# Two helices against a CAT RNA-binding domain: side-chain swaps across a minibinder interface

## The target and the starting design

The target was a CAT RNA-binding domain-containing protein from Streptococcaceae. Domains of this family are known from bacterial antiterminator proteins, which bind RNA to control transcription.

Target sequence: MQISKILNNNVVITEKDQAEVVAMGRGLAFGKKIGDQIAVDKIEKFYTLKGDESSRVDELYDELSFNA

The binder was a 77-residue minibinder that met the target mainly through two helices.

Starting design: MSKETKKEIEKLWKKAIKLLKYPHKLDKEREKAAKKVKETGDEEAGEKVRELGRKIENTYYEIEDTFDKIAEVRANN

The site combined three surfaces of the target: strand residues such as L7, V11, V22, M24, E44, K45 and Y47; the loop residues N9, N10, G25, R26, L49 and K50; and one face of a helix bearing E53, R56, V57, L60 and L64. Binder helix 1 ran along the target's helix and reached L7 and N8, while binder helix 2 lay over the strands. Every structure and every binding outcome below was computed; no laboratory measurement of affinity supports any of them. Each variant was compared with the reference, meaning the best-ranked design up to that point.

## Both binder helices over the target's strands and loops

The first variant combined K7R, L20I and Y60F. Binder K7 had no steady contact with the target. L20 packed against the target's L7 and V11 and made a hydrogen bond to N8 through its own backbone, while Y60 hydrogen-bonded to N8 and packed on N8, N10 and V11. The variant was predicted to bind far more tightly than the starting design and became the reference. The modelled pose shifted. I20 kept its backbone bond to N8 and packed on L7 and L60, and F60 now lay against N10, M24, G25, R26 and E44. Losing the hydroxyl at position 60 may have suited the new contact with nonpolar M24, but the three swaps cannot be separated.

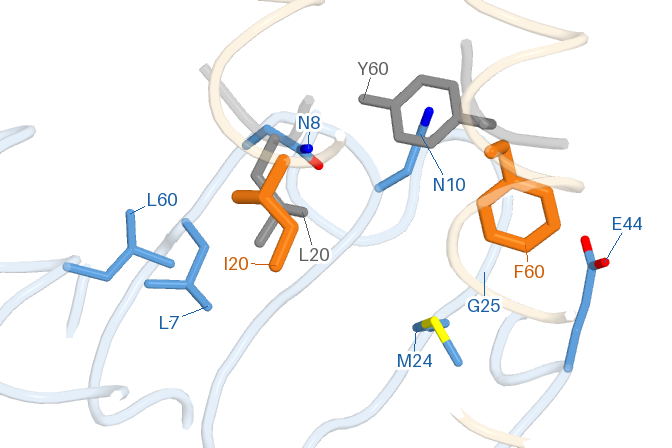
Close-up of Y60F and L20I, with the old side chains in gray, the new ones in orange and target residues including L7, N8, N10, M24 and L60 in blue. Only one of the repeated predictions is pictured each time, with dashes for its possible hydrogen bonds; the discussion ignores those that don't recur across predictions.

The next variant carried D27H and D68E. In the reference, binder D27 lay at the margin of contact with the target's N9, and D68 formed a salt bridge with K45. Predicted binding was far weaker, so the reference stayed in place. H27 remained marginal to N9, and E68 kept the salt bridge, as expected from its unchanged charge. Elsewhere, I20 and K21 lost their packing on the target's L60. The contacts alone do not show which swap did the damage.

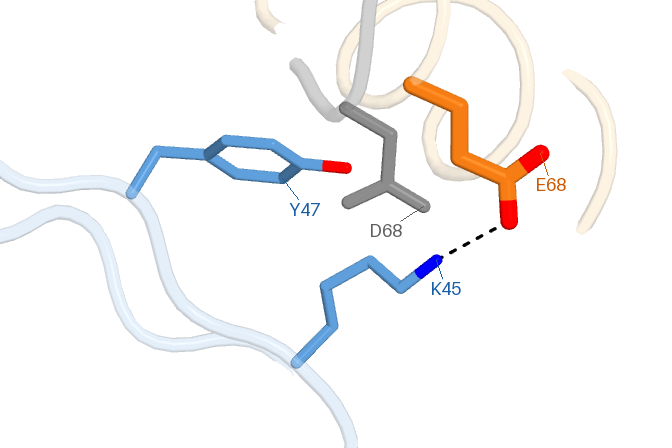
Close-up of D68E beside the target's K45 and Y47.

I63K, E64Y and F67Y were then introduced together on helix 2. Binder I63 had packed on the target's M24, E64 on K45, and F67 on V22, M24 and Y47. This variant was predicted to weaken binding greatly, and the reference was retained. The model gave no dependable placement for the new side chains, so their contacts cannot be read. A plausible reason is that K63 and Y67 brought charge and polarity to a largely nonpolar patch, although no single swap can be blamed.

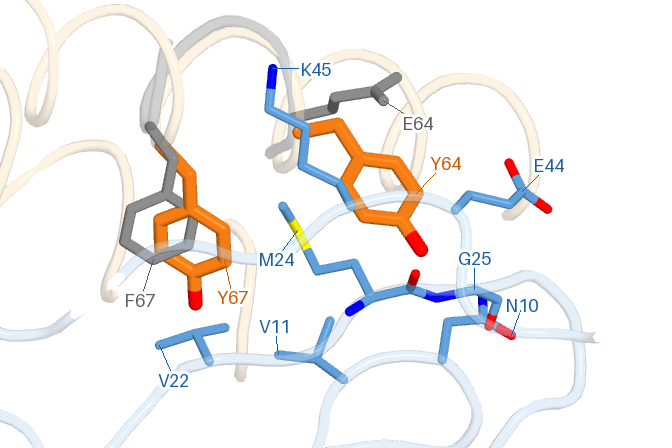
Close-up of E64Y and F67Y, with the variant laid onto the earlier design's pose, near the target's V22, M24, E44 and K45.

## Binder helix 1 along the target's helix

W13F was a single swap. Binder W13 packed on the target's L49, E53, R56 and V57 and also hydrogen-bonded to E53. The variant ranked far worse, leaving the reference unchanged, and its pose was too uncertain for contacts to be assigned to F13. Phenylalanine is smaller than tryptophan and its side chain cannot form the hydrogen bond to E53, which probably accounts for at least part of the loss.

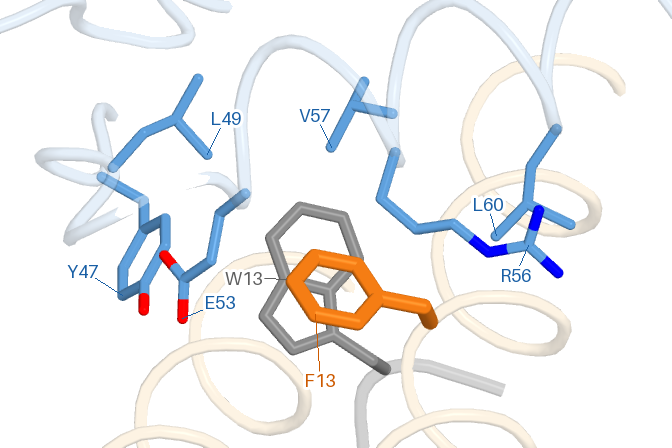
Close-up of W13F near the target's L49, E53, R56 and V57.

Another variant joined I20Y, K28H and F60W. In the reference, binder I20 packed on the target's L7 and L60 and held N8 through its backbone; K28 had no steady contact; F60 packed on N10, M24, G25, R26 and E44. The combination was predicted to be strongly deleterious and was not carried forward. Its binding arrangement could not be modelled with confidence. Both Y20 and W60 are bulkier than the residues they replaced, so crowding is a reasonable suspicion, but the effects of the three swaps remain entangled.

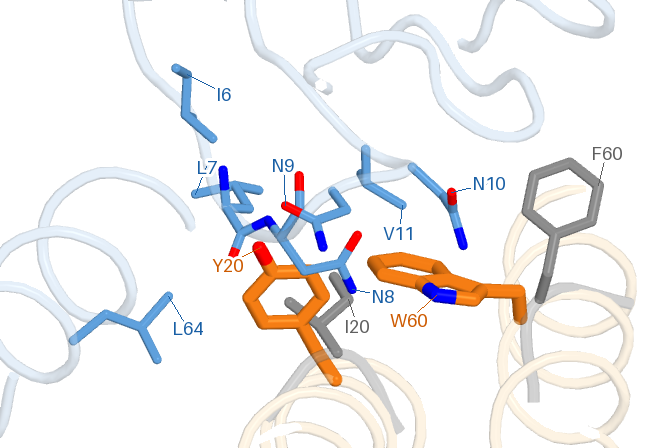
Close-up of I20Y and F60W, with the variant laid onto the earlier design's pose, near the target's L7, N8, N10 and V11.

I17L was tested alone. Binder I17 packed on the target's L60. Despite the modest change in shape, predicted binding was much weaker, and the reference stood. L17 actually packed on more of the target, touching L60, Y61 and L64, and E10 gained a salt bridge with R56, while A71 lost its packing on Y47. These contacts do not explain the size of the drop.

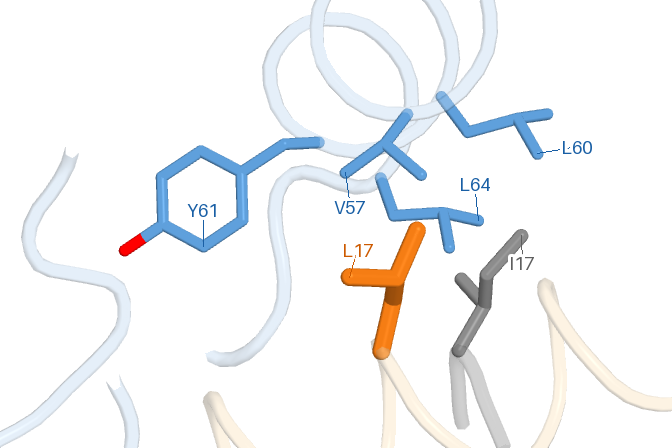
Close-up of I17L near the target's V57, L60, Y61 and L64.

## The middle of helix 1 and its partners on helix 2

K21A and E64M came as a pair. Binder K21 packed on the target's L60 and E63 and formed a salt bridge with E63, while E64 packed on K45. The variant was predicted to strengthen binding and became the new reference. A21 came only to the fringe of L64, so the salt bridge was gone, whereas M64 packed on both M24 and K45. Nearby, I63 moved its packing from M24 to V11, D68 began to pack on K45, and R74 on K50. A nonpolar side chain at position 64 probably suited M24 better than a charged one, yet the pair was never split, so neither swap can claim the gain.

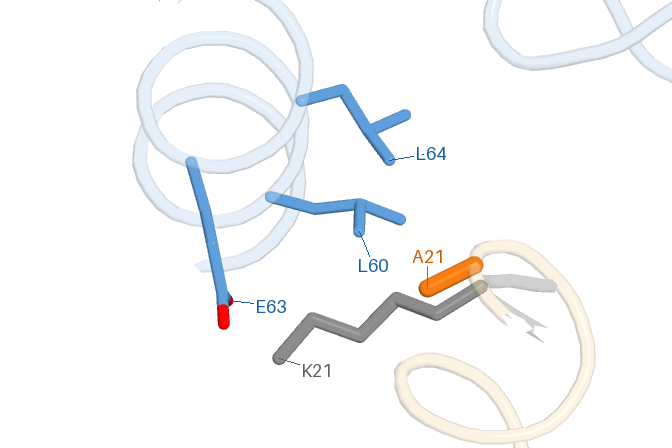
Close-up of K21A near the target's L60, E63 and L64.

In the H24A variant, the swapped residue was one whose side chain hydrogen-bonded to the backbone of the target's L7 and packed on N8. Predicted binding fell sharply, and the reference was kept. A24 made no steady contact with the target. Alanine is small and has no polar side-chain group, so the loss of the bond to L7 is the likely reason.

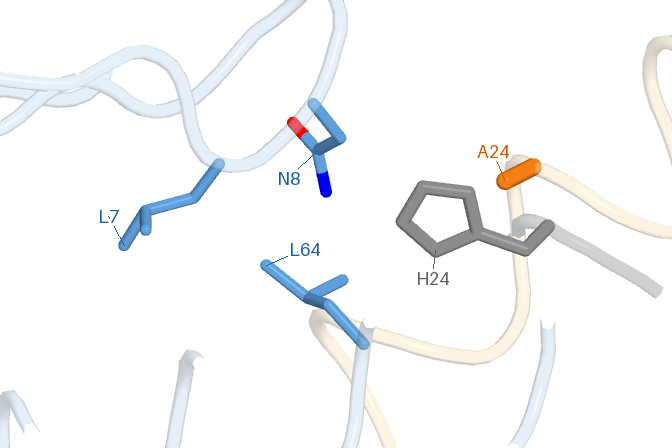
Close-up of H24A near the target's L7, N8 and L64.

I17L returned, this time alongside F60L. Binder I17 packed on the target's L60, and F60 on N10, M24, G25, R26 and E44. The pair ranked far worse than the reference, which remained as it was, and no reliable pose emerged. I17L had already been strongly unfavorable by itself, so the share due to F60L is unknown. Leucine does lack the aromatic ring that had covered those five target residues.

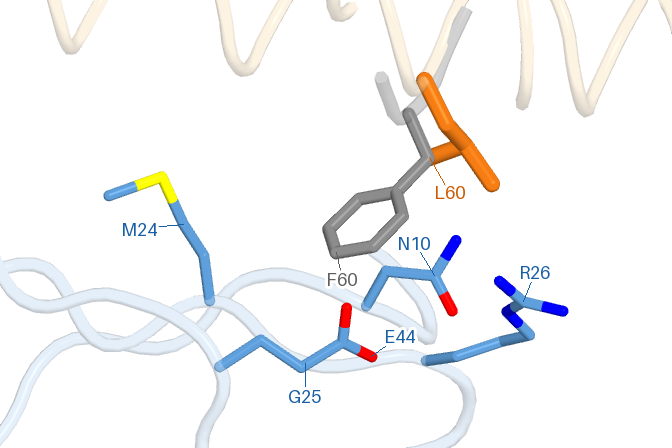
Close-up of F60L, with the variant laid onto the earlier design's pose, near the target's N10, M24, G25, R26 and E44.

## The flanks of the interface

E10K and A71I were made together. Binder E10 formed a salt bridge with the target's R56, and A71 packed on Y47. The variant was predicted to bind more weakly and was set aside. K10 still packed on R56, and I71 still packed on Y47. Placing a positive lysine beside a positive arginine probably cost something, although A71I may have contributed too.

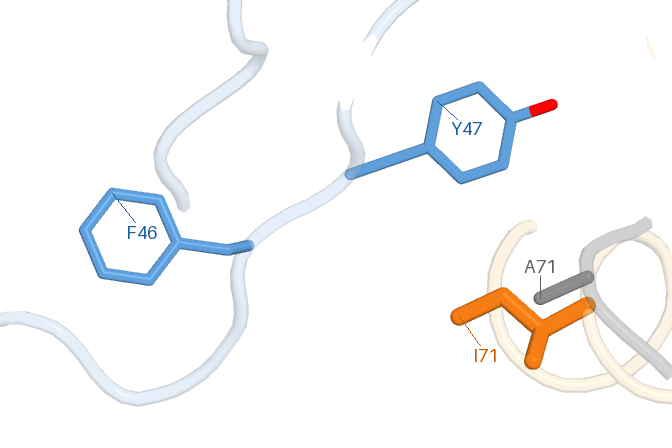
Close-up of A71I near the target's F46 and Y47.

V73I altered a helix 2 residue with no steady contact with the target. It was predicted to be essentially neutral, and the reference did not change. I73 made no steady contact either, which fits the flat result.

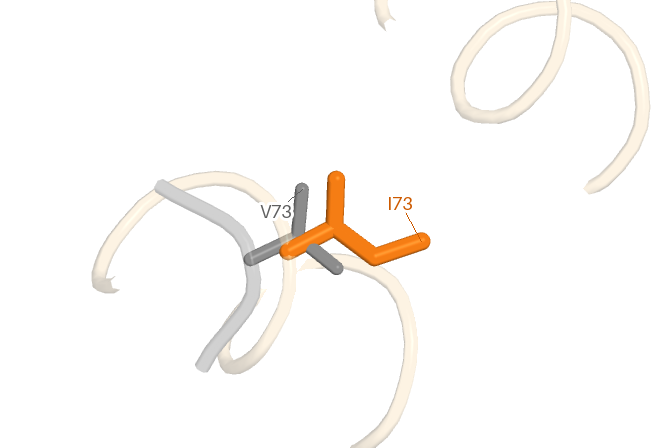
Close-up of V73I, with no target residue close enough to be drawn.

P23G changed a helix 1 residue at the margin of the target's N8. The variant ranked better and was adopted as the reference. G23 itself stayed marginal to N8, but binder D27 gained packing on N9 and a side-chain hydrogen bond to its backbone, while H24 no longer packed on N8. Glycine is smaller and more flexible than proline, which may have let the neighboring residues settle differently.

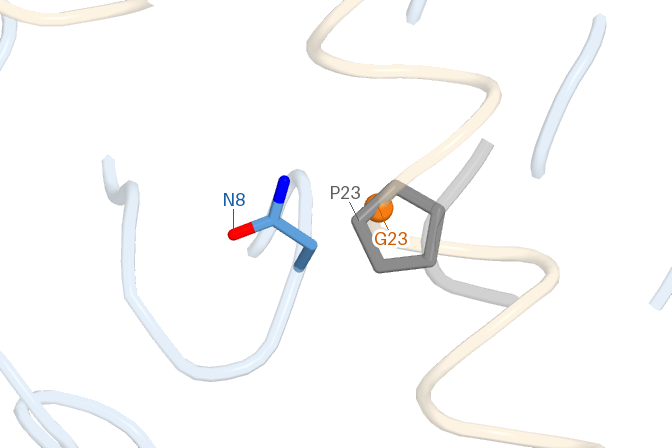
Close-up of P23G near the target's N8.

I9L replaced one nonpolar residue with another at a helix 1 position that had no steady target contact. Predicted binding was about the same, so the reference was left alone. L9 made no steady contact, consistent with a position that matters little to the interface.

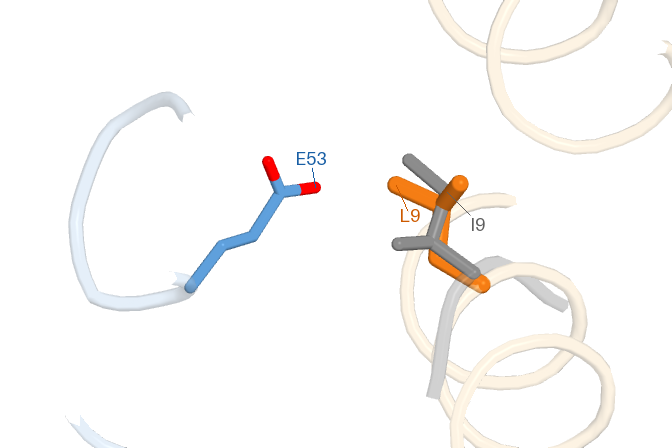
Close-up of I9L, with the target's E53 drawn.

## From the target's L7 to K45

I20V and H24P were combined next. Binder I20 packed on the target's L7 and L60 and bonded to N8 through its backbone; H24 packed on L64 and hydrogen-bonded to the backbone of L7. The variant was predicted to bind far more weakly, and the reference held. V20 kept the backbone bond and packed on L7, L60 and L64, while P24 packed on N8 and L64 without the bond to L7. D27 also lost its contacts with N9. As with H24A, losing the histidine's hydrogen bond is a likely contributor, though I20V was not tested alone.

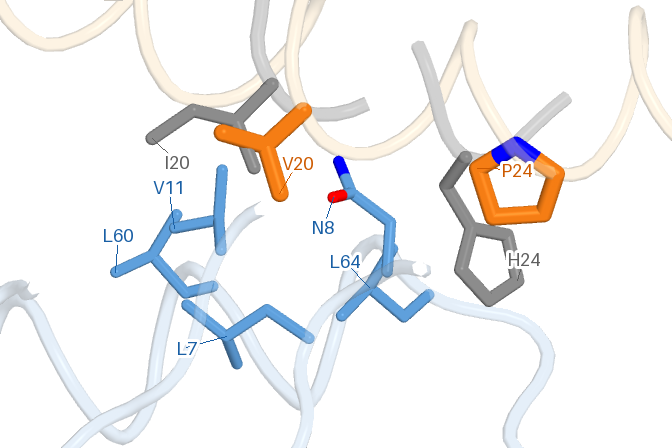
Close-up of I20V and H24P near the target's L7, N8, L60 and L64.

D68E was then made on its own. Binder D68 packed on the target's K45 and formed a salt bridge with it. The swap was predicted to be neutral, so the reference was unchanged. E68 preserved the salt bridge, and E10 gained one with R56; the retained negative charge probably explains the tolerance. This makes D27H the likelier culprit in the earlier D27H and D68E pair, though the reference had changed in between.

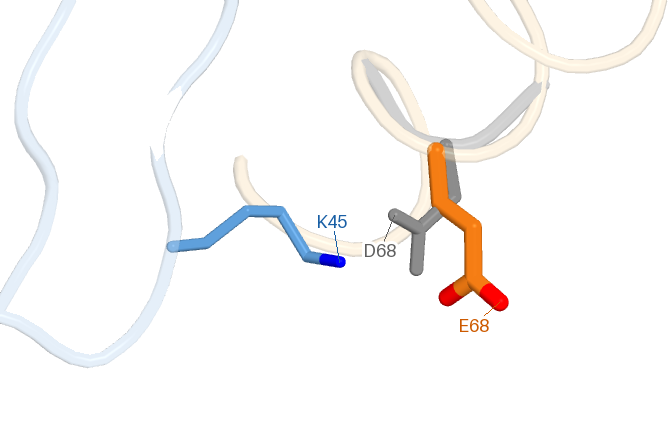
Close-up of D68E beside the target's K45.

A21N, D68N and I70D formed a further triple variant. Binder A21 sat at the edge of the target's L60 and L64, D68 held K45 by packing and a salt bridge, and I70 packed on Y47. Binding was predicted to be far weaker, and the reference was kept. The model offered no trustworthy pose. D68N removed the charge that had paired with K45, and I70D set a charge where a nonpolar side chain had met Y47; either could have hurt, and the test does not divide the blame.

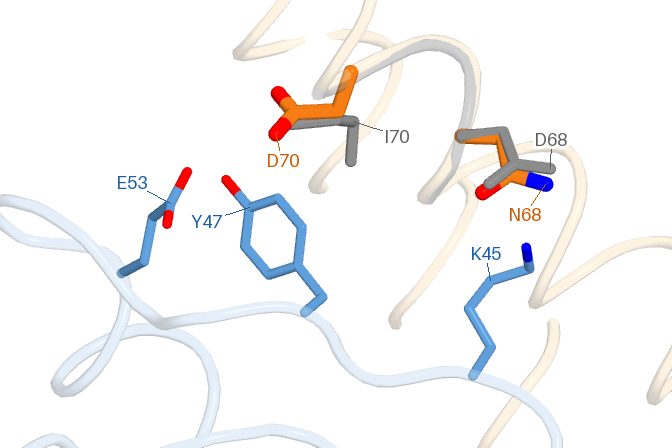
Close-up of I70D and D68N, with the variant laid onto the earlier design's pose, near the target's K45, Y47 and E53.

## What this target wants from a binder

The best-ranked design was therefore the P23G variant, which carried K7R, L20I, P23G, K21A, Y60F and E64M relative to the start. It was predicted to bind far more tightly than the starting design.

Final design: MSKETKREIEKLWKKAIKLIAYGHKLDKEREKAAKKVKETGDEEAGEKVRELGRKIENTFYEIMDTFDKIAEVRANN

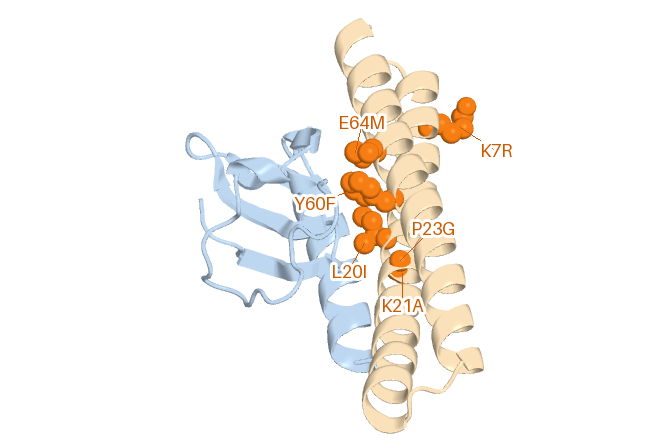
The whole final complex, with the target in pale blue, the binder in pale orange and the side chains that differ from the start as orange spheres.

Along the target's helix, the predictions favor tryptophan at binder position 13, where a large aromatic ring covers L49, E53, R56 and V57 and also bonds to E53. They favor isoleucine at position 17, against L60, with leucine clearly disfavored for reasons the contacts leave open. At position 20, isoleucine belongs to the best design, and the variants with tyrosine or valine there did poorly, though always alongside other swaps. Histidine at 24 appears important for its bond to the target's L7 backbone, since neither alanine nor proline served in its place. Glycine at 23 was favored over proline in a direct comparison.

Over the strands and loops, the predictions favor a nonpolar surface with charge at its edges. Phenylalanine at 60 spans N10 to E44, and methionine at 64 meets M24 and K45. Both arrived in favorable combinations, so their separate worth is unproven. Phenylalanine at 67 and isoleucine at 63 and 70 complete this surface, and the variants that put polar or charged groups there fared badly, again in combination. At 68, an acid seems to be what matters: aspartate and glutamate ranked alike opposite K45, while the asparagine variant, which had other changes, ranked far worse.

The things to avoid, on these predictions, are a positive charge at position 10 facing R56, a smaller ring at 13, and the loss of the histidine at 24. Positions 9 and 73, which lack steady contact with the target, tolerated similar nonpolar residues and offer little to gain from such swaps.